# Recognition of a Bacillota DNA-deoxyinosine glycosylase by a helical minibinder

The starting design, a 91-residue minibinder, lay across a surface made mostly of loops on its target, a DNA-deoxyinosine glycosylase from Bacillota. Every structure and binding effect described here was computed, and none was measured.

Target sequence: MCKRIVGLDPIVFEDSKILIVGSMPSVISLKEQMYYANKTNRFWKVLEELYQESDKIKLLKTSHIALWDICHSCIRKTSADSEIKDIEPNDIQGLLETYKNIDKIICNGRTSYNTMKKYFPDIKTVYCPSTSSANARFSLEDLVKIYKKEIYE

Starting binder sequence: QTEAEKYFEENKDYVKGKEEEVKDLKNVKTLEDLKNAVESFFEGDYDKEDKIEFKILAMMALGNLKDKGIISFDDKFYDKLEKEFEKKINS

The binder's fourth helix supplied most of the interface. Near its beginning, E49, I52, E53 and I56 met the target loop spanning K77 to E83. Further along, the helix followed a second target segment, from S133 to L140. The binder's fifth helix gathered D75, Y78 and D79 around target R137, while binder N11 rested against target T40 in a third loop.

Each variant made one change to the reference, meaning the best design up to that point, and was compared with it.

## The fourth helix against target S133 to L140

The change D67E lengthened an acidic binder side chain by one methylene group. The aspartate had formed a salt bridge with target R42, leaned on target S139 and hydrogen-bonded to the backbone of target L140. The variant was predicted to bind better and became the reference. E67 kept the serine contact and the backbone bond but gave up the salt bridge, and binder E53 gained packing against target S79. The extra reach may have let the carboxylate meet the target backbone with less strain.

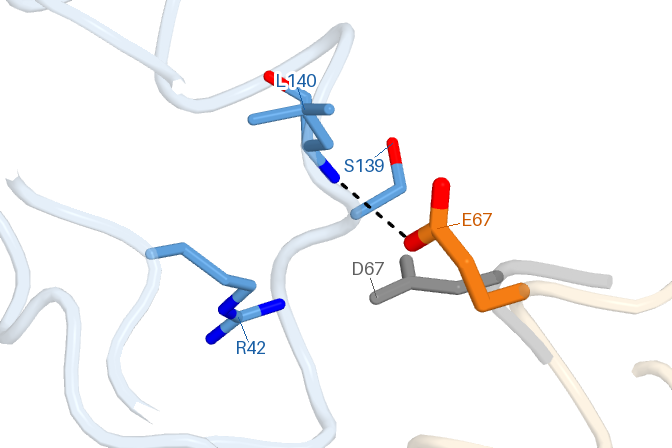
D67E beside target R42, S139 and L140, with the old side chain in gray, the new one in orange and target residues in blue. Dashes in these pictures mark polar contacts in a single prediction; a bond that most other predictions lack is treated as absent in the text.

M60F put an aromatic ring in the middle of the binder's fourth helix, where methionine had touched target T40, S133 and A134. The modelled interface deteriorated sharply, and the change was dropped. F60 reached only target S133 and A134, although binder E67 formed a salt bridge with target R42. A rigid, bulky ring was probably hard to accommodate so close to the target loop.

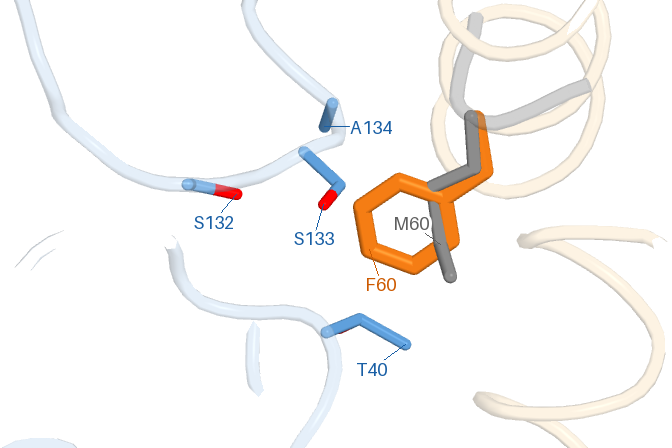
M60F with target T40, S132, S133 and A134.

E67K reversed the charge of the binder glutamate that lay against target S139 and bonded to the backbone of target L140. This variant ranked far lower, so glutamate stayed. The binder could no longer be placed reliably on the target. Aspartate and glutamate can both accept a hydrogen bond from a backbone amide, whereas a lysine side chain cannot, and its charge may also have been repelled by target R42.

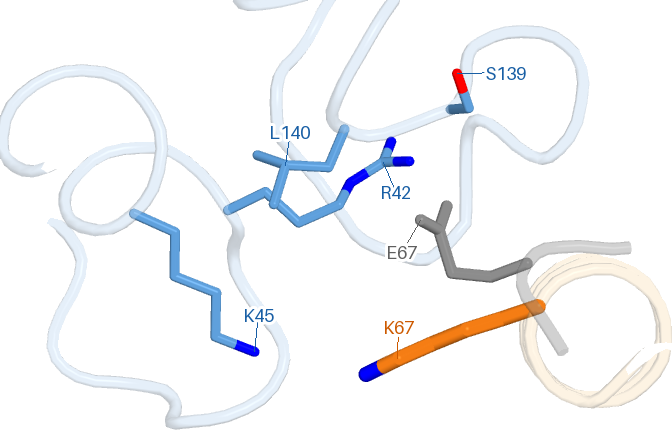
E67K with target R42, K45, S139 and L140.

M60S exchanged the binder methionine lying against target T40, S133 and A134 for a small polar residue. The result was a predicted gain, and it was carried forward. S60 sat against target S133 and hydrogen-bonded both to that residue and to the backbone of target A134. Binder Y14 also gained packing against target T40 and a hydrogen bond to target S133. Taken with the phenylalanine result, this suggested a tight, polar site better served by a hydroxyl than by hydrophobic bulk.

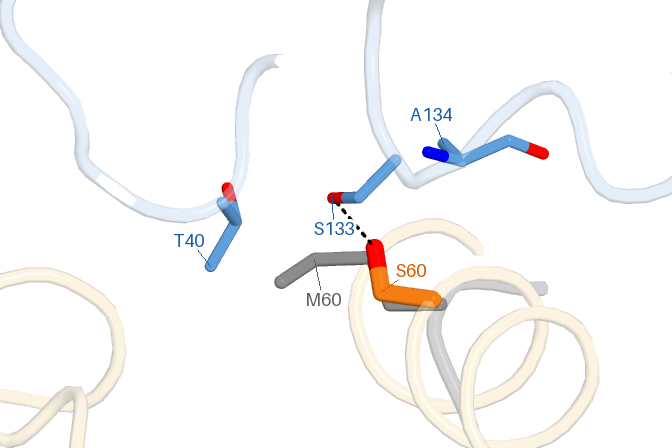
M60S with target T40, S133 and A134.

## The flanks near target T40 and E83

In a binder loop, Y14W enlarged the aromatic residue that now lay against target N38 and T40 and hydrogen-bonded to target S133. The variant ranked higher and became the reference. W14 lost the hydrogen bond, kept the packing and extended to target I28, in a helix. Covering that aliphatic side chain with the broad indole ring was apparently worth more than the bond made by tyrosine.

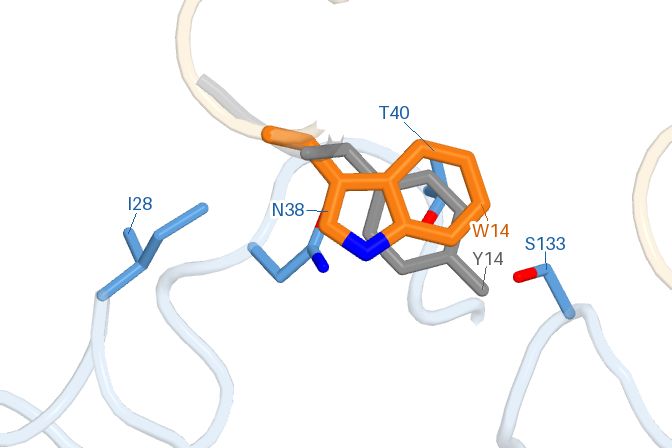
Y14W with target I28, N38, T40 and S133.

K48Y altered a position early in the binder's fourth helix, where lysine had made no lasting contact with the target. It was predicted to weaken binding greatly and was not kept. Y48 did pack against target E83 and hydrogen-bond to it, so the new contacts did not explain the loss. One possibility was that the lysine's charge had helped offset the many acidic residues nearby on both proteins.

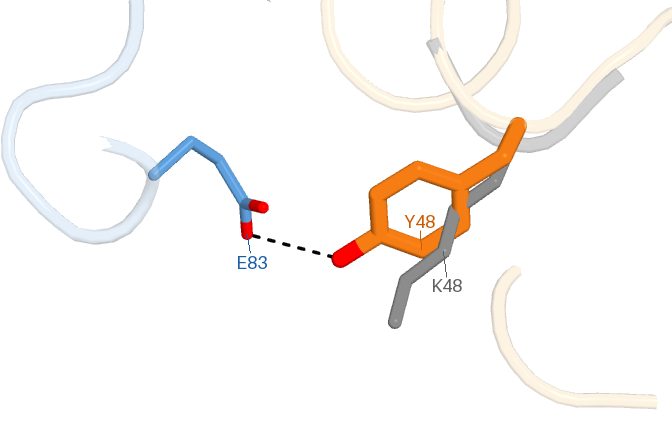
K48Y with target E83.

## Around target A136 and R137

On the binder's fifth helix, Y78H substituted a smaller, more polar ring for the tyrosine resting on target A136 and R137. A large predicted loss followed, and the reference was unchanged. The model gave no dependable arrangement from which to read contacts. Histidine may have offered too little surface to cover the alanine and the long arginine side chain.

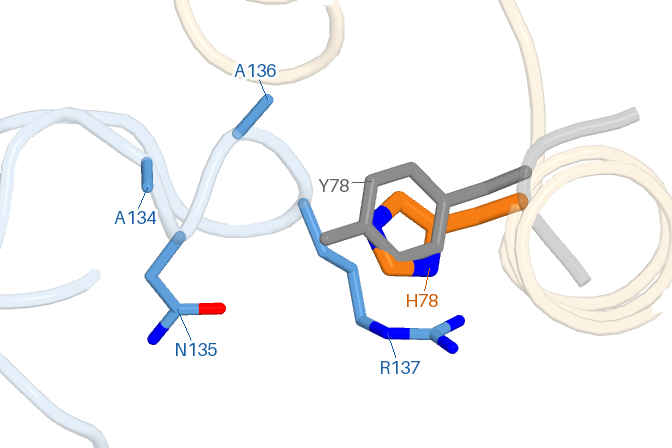
Y78H, laid onto the reference's pose, with target A134, N135, A136 and R137.

F73V shortened a binder loop residue whose ring had touched target A136. The variant was predicted to bind worse and was set aside. V73 had no persistent contact with the target, and the effects spread. Binder N11 parted from target T40, and binder W14 from target I28 and N38. Meanwhile binder E10 picked up target N38 and the backbone of target K39, and binder K66 packed against target R137. The phenylalanine may therefore have helped set how the whole binder was seated.

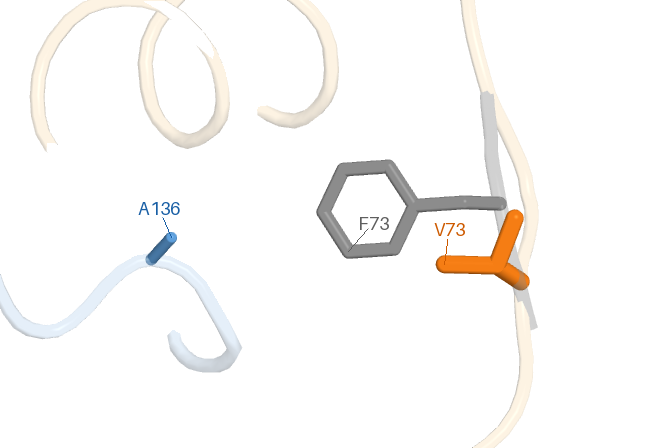
F73V with target A136.

Y78F removed only the hydroxyl from the binder tyrosine lying on target A136 and R137. The modelled interface deteriorated, though less than with histidine, and tyrosine was retained. F78 touched the same residues, but across the interface binder I52 lost target T78 and binder E53 lost its hydrogen bonds to target S79. The six-membered ring seemed to supply part of what the site needed, while the local contacts left the hydroxyl's contribution unexplained.

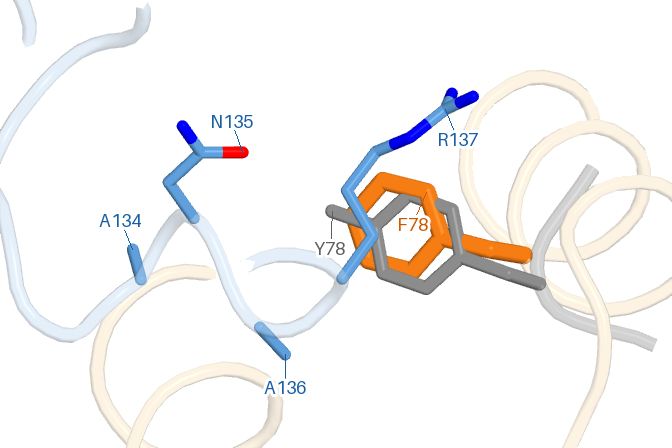
Y78F with target A134, N135, A136 and R137.

K66R preserved the positive charge of a residue on the binder's fourth helix that had hydrogen-bonded to the backbone of target R137. The change was predicted to strengthen binding and joined the reference. R66 bonded instead to the backbone of target A136 and lay against target S139, while binder L62 and F73 ceased to touch target A136. The longer side chain, with its flat, donor-rich guanidinium group, probably engaged the loop well enough to outweigh that lost packing.

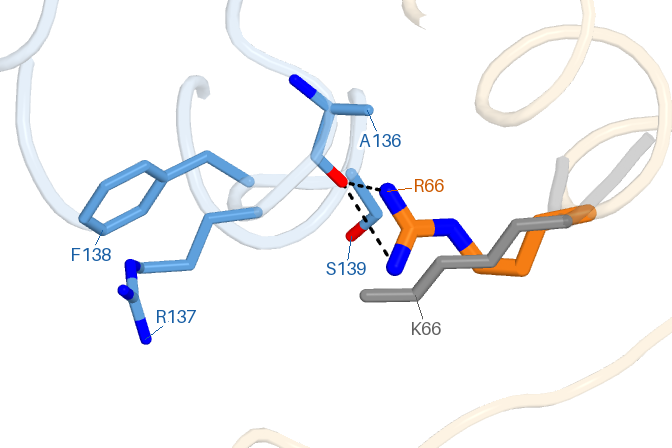
K66R with target A136, R137, F138 and S139.

D75L replaced a binder aspartate, salt-bridged to target R137, with a hydrocarbon side chain of similar shape. The variant ranked much lower and was discarded. L75 only grazed the arginine. The likely cost was the lost charge pairing, for which the nearby binder D79 apparently could not compensate.

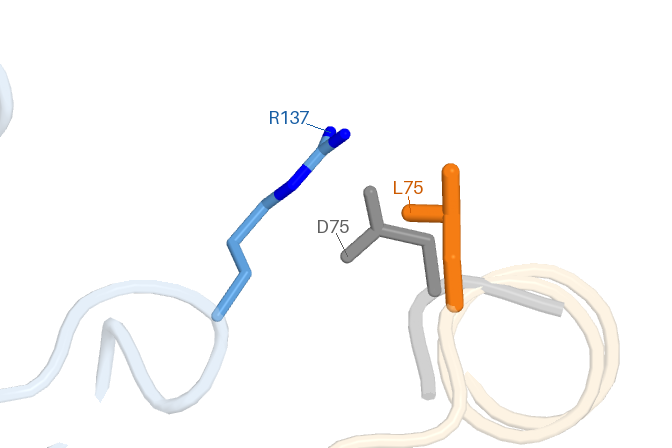
D75L with target R137.

R66A cut back to a methyl group the binder arginine that bonded to the backbone of target A136 and touched target S139. The predicted loss was large, and arginine remained. No trustworthy placement of the binder emerged. Lysine and arginine had each reached the target backbone, which suggested that the position needed a long, positively charged hydrogen-bond donor.

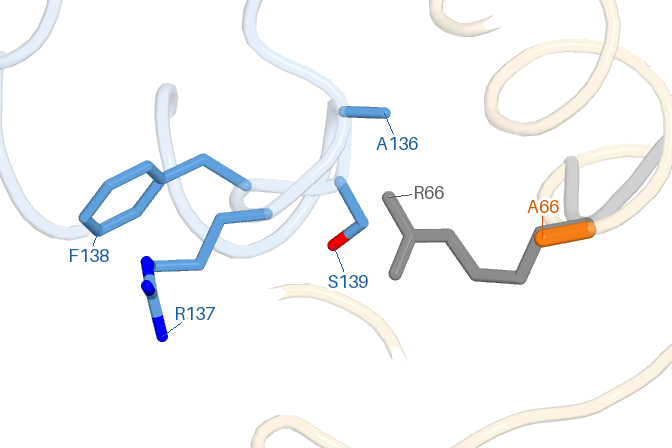
R66A, laid onto the reference's pose, with target A136, R137, F138 and S139.

Y78H was then made in the reference containing R66, where the binder tyrosine still covered target A136 and R137. Again the variant was predicted to bind far worse and was rejected. This time H78 could be seen touching the same residues, but the binder shifted. Its I52 left target T78, and its E53 lost packing and a hydrogen bond with target S79. As with phenylalanine, a change at position 78 disturbed the other target loop, suggesting that tyrosine helped hold the binder at a suitable angle.

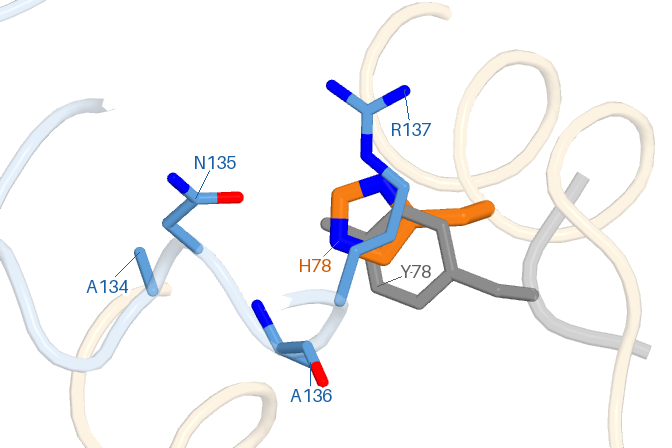
Y78H with target A134, N135, A136 and R137.

D79M placed a flexible, neutral side chain where the binder's other aspartate had paired with target R137. It ranked far below the reference, which stood. The position of the binder was too uncertain for contacts to be assigned. Together with D75L, the result implied that the target arginine was best met by both carboxylates, a helical turn apart.

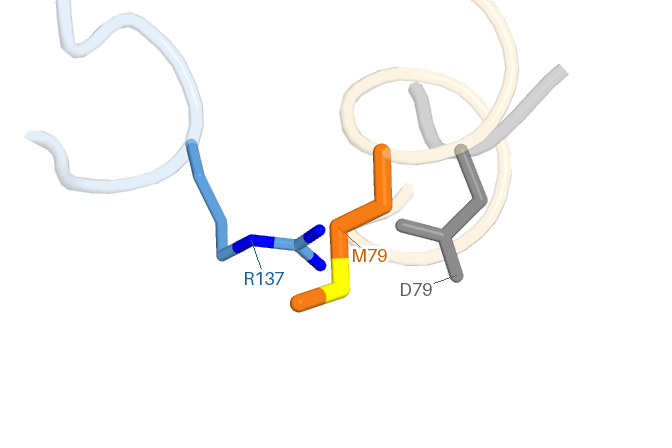
D79M, laid onto the reference's pose, with target R137.

## The loop between the fourth and fifth helices

S72T added a methyl group to a binder loop serine that had no regular partner on the target. The ranking was essentially unchanged, and the reference kept serine. T72 likewise stayed clear of the target, although binder R66 gained a hydrogen bond to the backbone of target R137. A conservative change outside the contact surface presumably had little to disturb.

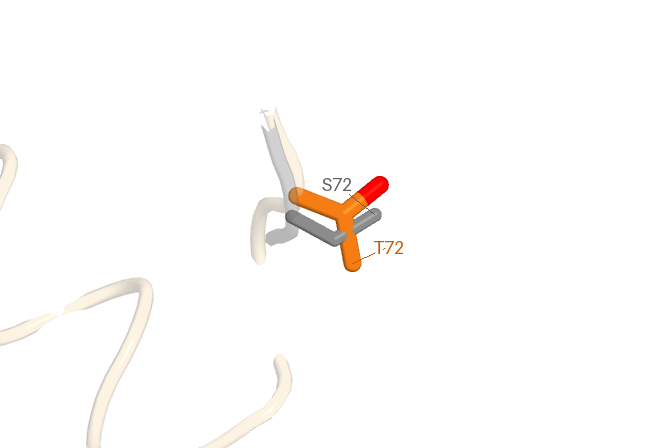
S72T, with no target residue near enough to be drawn.

## The fourth helix against target S79 and A80

I56T introduced a smaller, polar side chain, still branched at the beta carbon, where the binder isoleucine had nestled against target S79 and A80. The modelled interface deteriorated severely, so isoleucine was kept. T56 made only glancing contact with target S79, A80 and A134. Binder L62 regained target A136, but binder E10 lost its backbone hydrogen bond to target K39. Threonine probably left the space underfilled and put a hydroxyl where nonpolar packing was preferred.

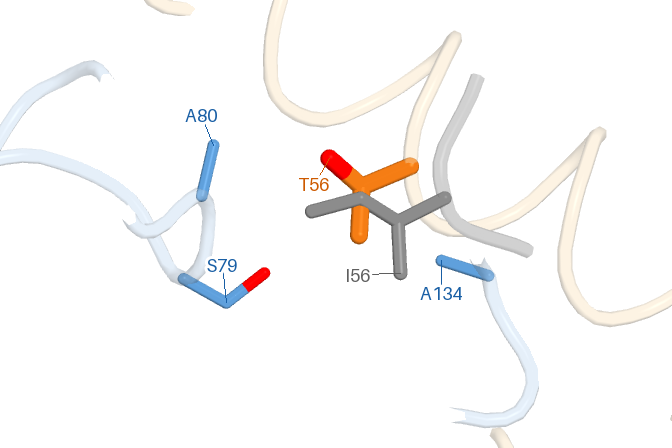
I56T with target S79, A80 and A134.

## The assembled interface

The best design combined Y14W, M60S, K66R and D67E. It ranked far higher than the starting design, and its interface was predicted with confidence.

Final binder sequence: QTEAEKYFEENKDWVKGKEEEVKDLKNVKTLEDLKNAVESFFEGDYDKEDKIEFKILAMSALGNLREKGIISFDDKFYDKLEKEFEKKINS

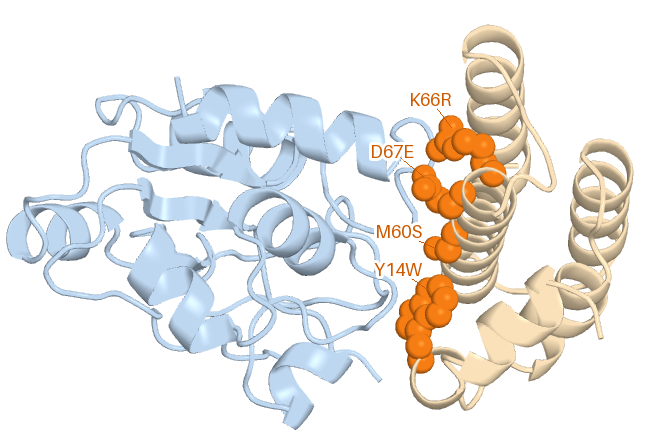
The final complex, with the target in pale blue, the binder in pale orange and the side chains that differ from the start as orange spheres.

The predictions favored a binder whose side chains hydrogen-bonded to the backbone of the target segment from S133 to L140. That meant a small hydroxyl-bearing residue at binder position 60, a long cationic donor at 66, with arginine ahead of lysine, and an acid at 67, with glutamate ahead of aspartate. Target R137 was best met by binder D75 and D79 together, with a full tyrosine at 78.

Hydrophobic bulk was favored at particular places: tryptophan at binder position 14 against target I28, N38 and T40, isoleucine at 56 against target S79 and A80, and phenylalanine at 73, perhaps for indirect support. Binder E49, I52 and E53 also held the target loop from K77 to E83, but were never varied.

On the binder, the predictions argued against a bulky ring at 60, a positive charge at 67, a nonpolar replacement for either aspartate at 75 or 79, and smaller side chains at 56, 66, 73 or 78. They also disfavored tyrosine at 48, even though it added contacts with the target.